The target is the urease accessory protein UreE from Agrobacterium fabrum.

Target sequence: MLRVTSYHPAGTPGDEPSGYVTLAHDQRHLRRKLLHLQNDEMVMLDLKEAVLFAHGDLLVVENGDLIEVRAADEKLFEIKAKDRLHLIELAWHLGNRHLAAQIEEERILILRDHVIRAMLEGLGATVRDVEEPFQPARGAYHAHGGHSHDHGQGHHHHDHG

Starting binder: NEPPYPDDNDPEFRSLMRQARAVRRALRALGPGEAPELRARLRRRRDELDYRIEQRWFALYAQ

Predicted complex (target, then binder):
């Protein structure tokens, strides 16, 4: 099986990709993974360190081929506000709840959740169903690897990337 | 004089790969909304095969 051990960031000048892989937002933080290409071909991703892939990143296959990473369409809410300050306030509320959000100049995208929709509408937001690629922002600690809770008790916990 | 690639000569890995390709072809052949119970079974089988392929591949390369 062909292997992928490196990649080029989106926008890198070079050859056109010969294929693509389509991945949802929660499938793009990868280190070692069997990837299925658009044509049912498979490659083994085998990186030294995990990468959060973006739409347009190019996987370098060991045979010299380039495979484009494409962000899948996902079922999202589009959130619009009455003005810029209102949009910032909505983003604060979403961040305070640790929700994955894609923040743009004039809108926010989130995964669909009826409880969160009710909250946003109660705050005066306009919420609409969309199906689009999702590239949520990551928190500041995700890129640096946070320390575990050395002061905690022995508890069940989840590691999130 | 190429070094051997453990997955190229492994009958279990090759069988898993054939099965994975077949399941993916079957899923692609289904139209939107067609046979939802079969689609669900094929998706579960796909996920199982992907896991087994990964486990076998990394085991072969870990010695």
């Amino acid at each position: 099986m062909l292997r992928v051990t490196s990649y080029h960031p989106a926008g890198t000048p070079g050859d056109e990709p010969s294929g693509y892989v389509t991945l949802a937002h929660d499938q793009r933080h990868l280190r070692r993974k069997l990837l299925h290409l658009q044509n049912d071909e498979m490659v083994m991703l085998d990186l030294k360190e995990a990468v959060l892939f973006a739409h347009g990143d190019l996987l370098v296959v060991e045979n010299g081929d380039l495979i484009e990473v494409r962000a899948a369409d996902e079922k999202l809410f589009e959130i619009k506000a009455k003005d810029r300050l209102h949009l910032i306030e909505l983003a604060w509320h979403l961040g305070n709840r640790h929700l994955a959000a894609q923040i743009e100049e004039e809108r926010i995208l989130i995964l669909r959740d009826h409880v969160i929709r009710a909250m946003l509408e109660g705050l005066g937001a306009t919420v609409r169903d969309v199906e689009e690629p999702f590239q949520p922002a990551r928190g500041a600690y995700h890129a640096h690897g946070g320390h575990s809770h050395d002061h905690g008790q022995g508890h069940h916990h989840h590691d999130h990337g | 004089n190429e070094p051997p690639y453990p997955d190229d000569n492994d009958p279990e890995f090759r069988s898993l790969m054939r099965q994975a390709r077949a399941v993916r072809r079957a899923l692609r052949a289904l139209g939107p909304g067609e046979a939802p119970e079969l689609r669900a079974r094929l998706r579960r089988r796909r996920d199982e095969l992907d896991y087994r392929i990964e486990q076998r591949w990394f085991a072969l390369y870990a010695q």

All structures and binding effects here are computed predictions, and experiments might show something different.

How would you rate I53→M, in the binder's second helix?

Prediction: Neutral, most likely. I53 rests against target L34, and the longer methionine keeps that contact while also reaching target M42. Either hydrophobic side chain seems to suit this nonpolar patch, and the extra reach brings no clear gain. The starting binder remains the working design.

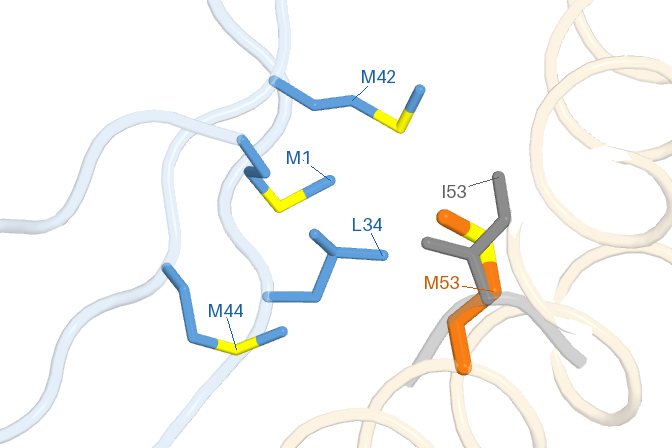
I53→M near target M1, L34, M42 and M44, with the old side chain in gray, the new one in orange and target residues in blue. Only one of the repeated predictions is pictured each time, with dashes for its possible hydrogen bonds; a bond that most other predictions lack is treated as absent in the text.

Does I53→D, at the same position, reduce binding to the target?

Prediction: Yes, it reduces it sharply. The binder can no longer be placed on the target with any confidence, so there are no new contacts to interpret. A likely cause is the cost of stripping water from a charged aspartate to set it against target L34. I53 stays.

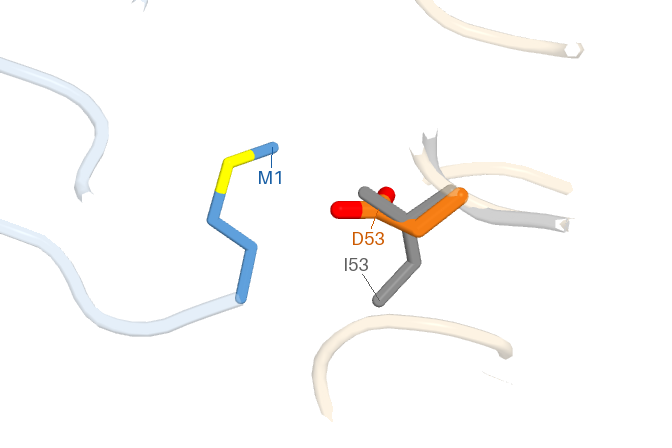
I53→D with target M1, the old binder laid onto the new pose.

How do M17→F in the first helix and E54→F in the second look for binding?

Prediction: Poor; binding deteriorates. F17 touches target M1 and M42, just as methionine does. F54 lies against target R32, K33 and M44, but gives up the glutamate's salt bridge to target K33 and its hydrogen bond to the backbone of target L34. Those losses are the likelier cause, although the pair does not separate the edits. Neither is kept.

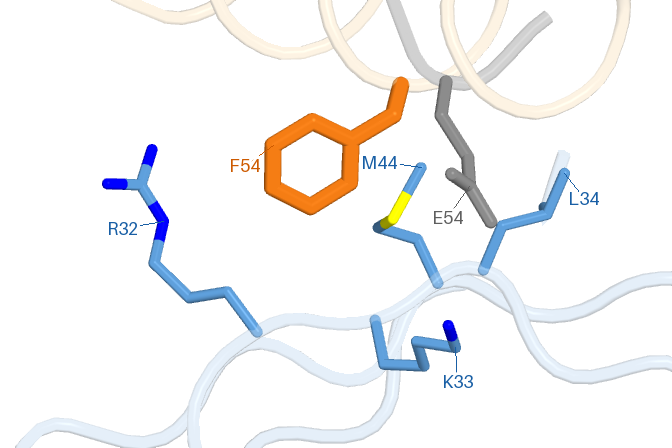
E54→F among target R32, K33, L34 and M44.

How would you rate E54→L on its own?

Prediction: Harmful, most likely. Leucine touches target R32 and can form neither the salt bridge nor the backbone hydrogen bond. This suggests that hydrophobic contact is a poor substitute for a carboxylate beside this target strand. The working design keeps E54.

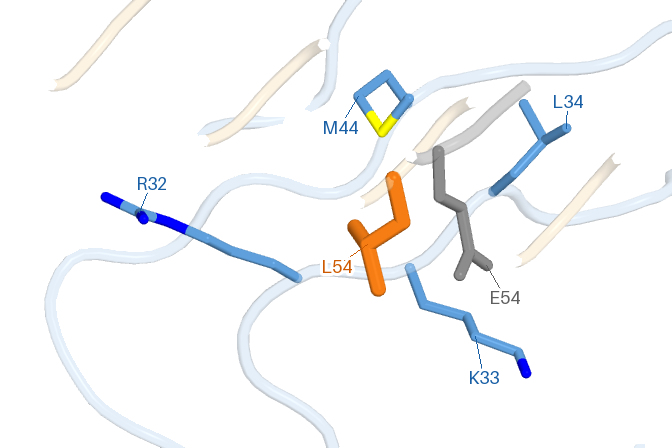
E54→L beside target R32, K33, L34 and M44.

Do R14→A and R24→V, both in the first helix, reduce binding?

Prediction: No, they increase it greatly. Position 14 has no lasting contact with the target before or after. R24 hydrogen-bonds to target H36 and lies against target D40; valine keeps only the D40 contact. Meanwhile, binder W57 trades target D46 for target M1.

These contacts do not readily explain so large a gain. A compact valine may be cheaper to hold in place than a flexible arginine, but neither edit can be credited alone. Both enter the working design.

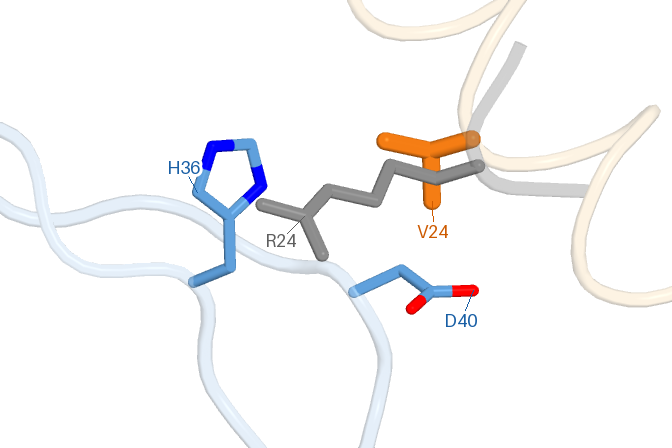
R24→V next to target H36 and D40.

How do Y5→L in the binder's opening loop and F58→L in its second helix look for binding?

Prediction: Unremarkable, with binding about unchanged. Y5 hydrogen-bonds to target E62, whereas L5, lacking a hydroxyl, leans on target R3. The F58 ring spans target R32, M44 and D46, while L58 reaches only R32. A new hydrogen bond from binder W57 to target D46 may offer some compensation. Neither edit is carried forward.

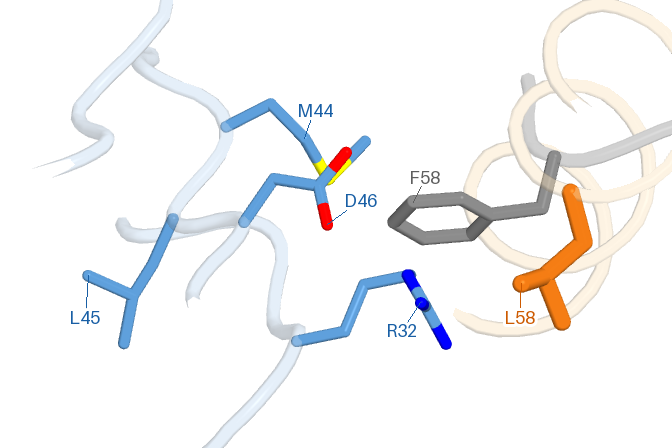
F58→L with target R32, M44, L45 and D46.

How would you rate F58→L by itself?

Prediction: Neutral, most likely. Leucine again holds on to target R32 and lets go of target M44 and D46, so the ring's wider reach appears dispensable here. Binder Y51 also picks up target H156 and H157 in the histidine-rich tail, with no evident net benefit. F58 stays.

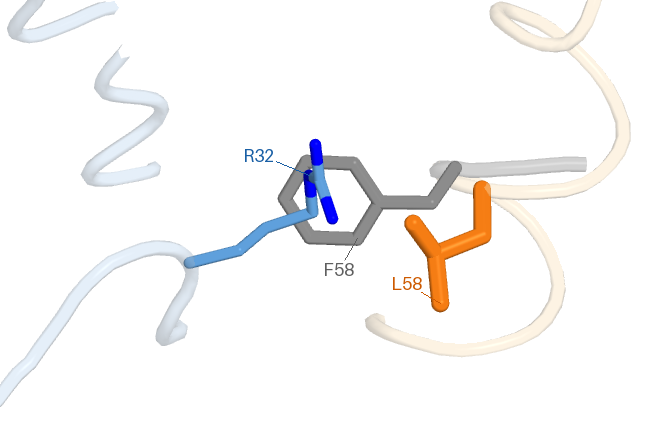
F58→L beside target R32, the old binder laid onto the new pose.

Does M17→V, in the first helix, reduce binding?

Prediction: No, it increases it slightly. The shorter valine loses target M1 but still touches target M42. A helical turn away, binder R21 gains a salt bridge to target E41 and a hydrogen bond to the backbone of target D40, while binder V24 moves from target D40 to H36. The small gain may come from these neighbors more than from the valine's own packing. V17 joins the working design.

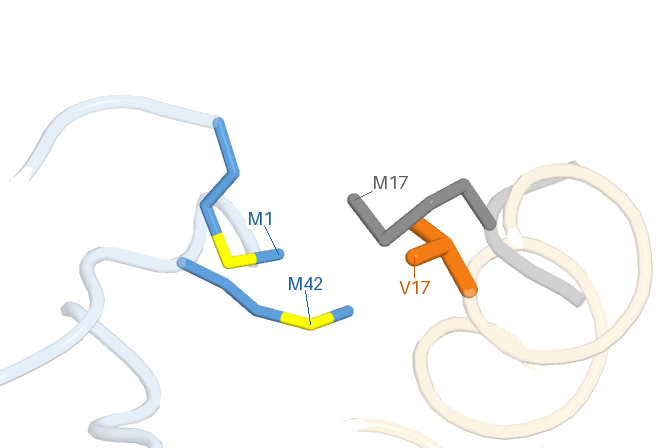
M17→V with target M1 and M42.

How does V17→M look for binding when combined with R44→A and W57→F in the second helix?

Prediction: Unremarkable; binding stays much the same. Methionine recovers target M1, and position 44 makes no steady contact in either form. F57 keeps the tryptophan's contacts with target R3 and M44 and adds target M1. However, binder R21 loses its polar links to target D40 and E41, so gains and losses may cancel. The working design is unchanged.

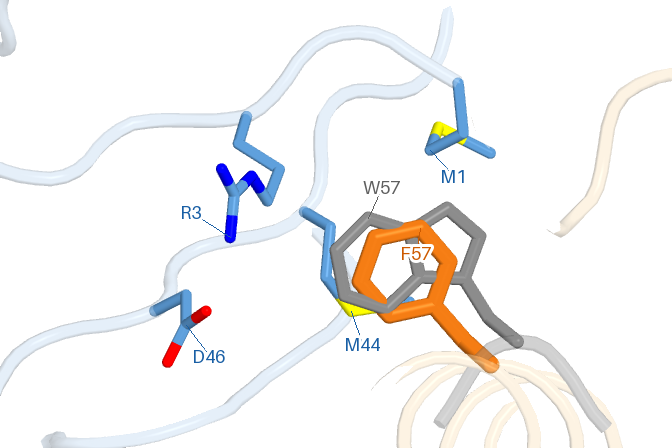
W57→F among target M1, R3, M44 and D46.

How would you rate R46→L, W57→F and Y61→R, all in the second helix?

Prediction: Neutral, most likely. Position 46 only grazes target H36 with either side chain, and F57 again adds target M1. Y61 has no stable partner on the target, whereas R61 hydrogen-bonds to the backbone of target M1. It also brings a positive charge close to target R3, which may offset that bond. This variant is set aside.

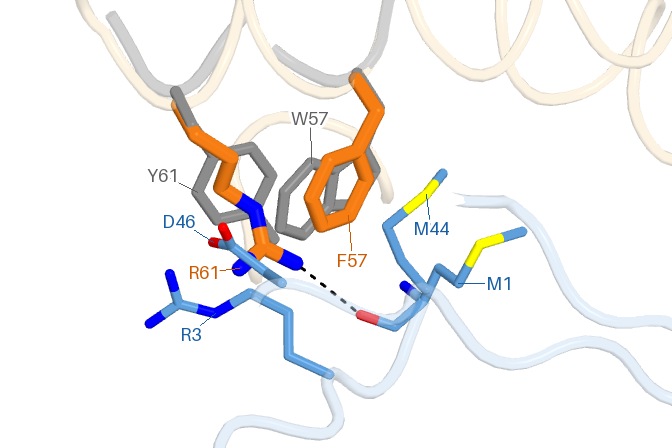
W57→F and Y61→R with target M1, R3, M44 and D46.

Do Y5→K in the loop and A20→H in the first helix reduce binding?

Prediction: Yes, and by a wide margin. Where Y5 only brushes target E62 in the working design, K5 forms a salt bridge with it and also reaches target M1 and R3. H20 touches target M42, as alanine does. Yet the whole binder shifts: its V17 leaves target M42, and its R21 loses target D40 and E41.

Histidine may be too bulky for the alanine's space, or lysine may pull the loop toward a different fit. The variant cannot tell us which, and both edits are dropped.

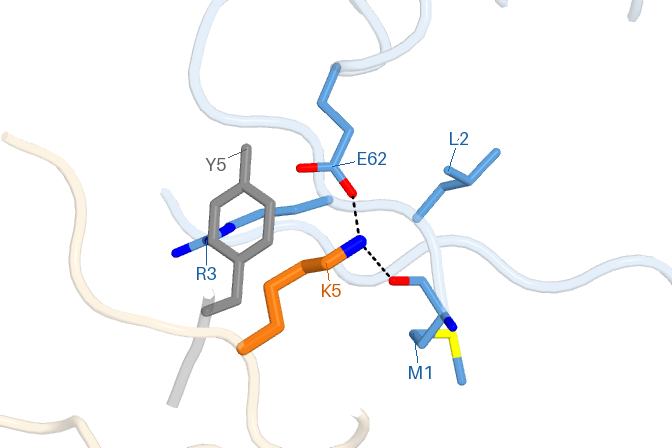
Y5→K with target M1, L2, R3 and E62, the old binder laid onto the new pose.

How do V17→M, W57→F and Y61→R together look for binding?

Prediction: Mildly promising; binding improves a little. All three new side chains gain contact with target M1. M17 and F57 pack against it while keeping their positions' other partners, and R61 hydrogen-bonds to its backbone, though still close to target R3. This time binder R21 keeps its polar links.

Each edit has already appeared in a neutral variant, so the benefit may lie in surrounding the target's first residue together. All three enter the working design.

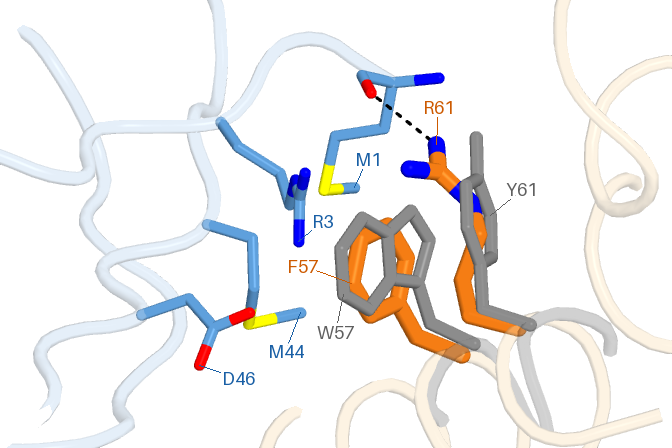
W57→F and Y61→R near target M1, R3, M44 and D46.

How would you rate the loop edit D7→E paired with F58→L?

Prediction: Neutral, most likely. D7 hydrogen-bonds to the backbone of target M1, while the longer glutamate forms a salt bridge with target R3, as does binder D8. That looks like an even trade of polar contacts. L58 once more retains only target R32. Neither edit is adopted.

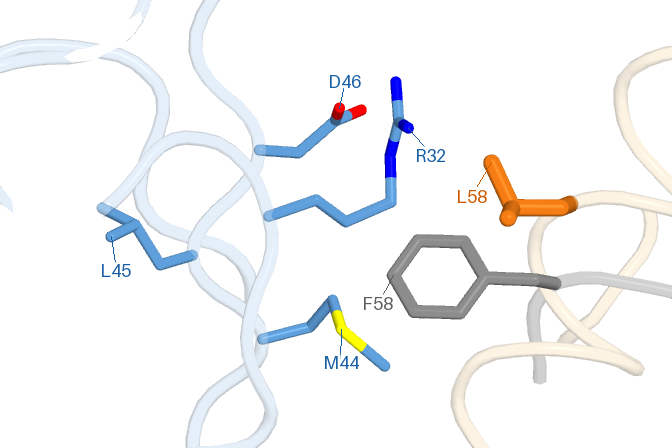
F58→L near target R32, M44, L45 and D46.

Do V24→R, E54→L and F58→L reduce binding?

Prediction: Yes, they reduce it severely. R24 exchanges the valine's contact with target H36 for a salbridge-forming position beside target D40, but binder R25 loses its own salt bridge to D40. L54 touches target R32 and M44 while forfeiting the polar bonds to target K33 and L34, and L58 keeps only target R32.

Alone, E54→L is predicted to hurt and F58→L to be neutral. The deeper loss may therefore reflect the returning arginine or the combination. None is kept.

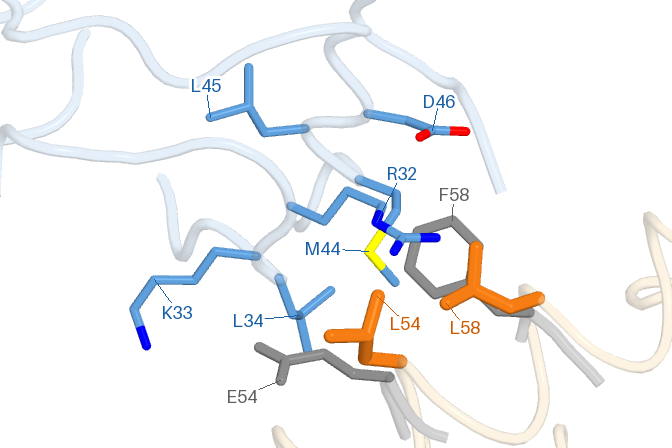
E54→L and F58→L with target R32, K33, L34, M44, L45 and D46.

How do R43→E and F57→W, both in the second helix, look for binding?

Prediction: Unremarkable, with binding essentially level. Position 43 has no persistent target contact with either charge. W57 covers target M1, R3 and M44 as phenylalanine does, and adds a hydrogen bond to the M1 backbone. Either aromatic ring seems to serve, and the working design stands.

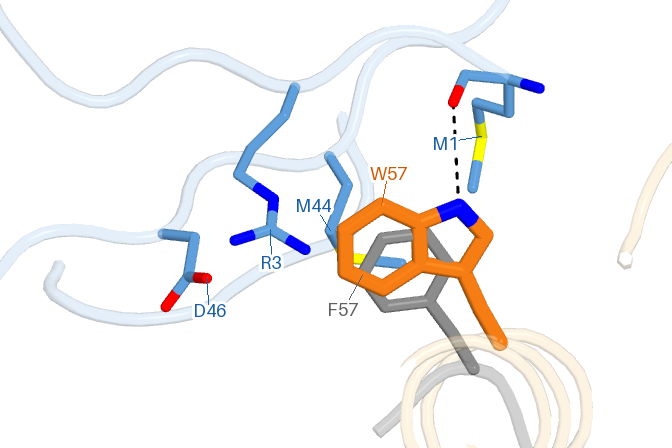
F57→W among target M1, R3, M44 and D46.

The best design overall carries R14→A, R24→V, W57→F and Y61→R, with methionine back at position 17. It is predicted to bind far better than the starting binder, and its interface is modelled with confidence.

Final binder: NEPPYPDDNDPEFASLMRQARAVVRALRALGPGEAPELRARLRRRRDELDYRIEQRFFALRAQ

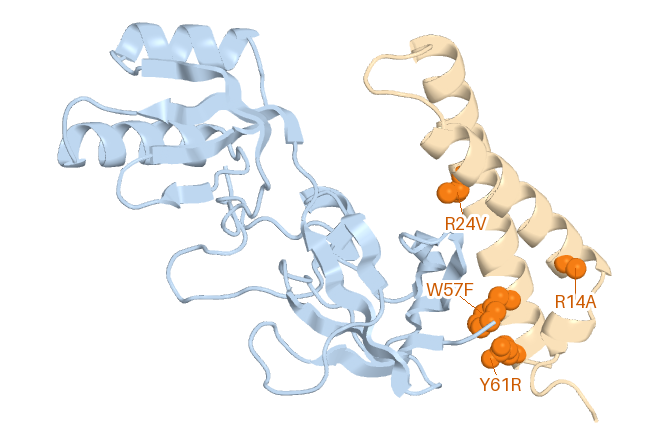
The whole final complex, with the target in pale blue, the binder in pale orange and side chains that differ from the start as orange spheres.

So what does this target want from a binder? The predictions favor hydrophobic side chains against its M1, L34, M42 and M44. On the binder, that means isoleucine or methionine at 53, methionine or valine at 17, an aromatic ring at 57, and phenylalanine or leucine at 58. They also favor glutamate at 54, paired with target K33 and the L34 backbone. Around these, binder D50 hydrogen-bonds to target H36, and binder R21, R25 and R28 meet the acidic target D40 and E41, though no variant edits those positions.

The largest predicted gain comes with valine at 24 and alanine at 14 together, and a small one with M17, F57 and R61 gathered around target M1. The predictions argue against aspartate at 53, a hydrophobic replacement for E54, lysine at 5 combined with histidine at 20, and probably arginine at 24.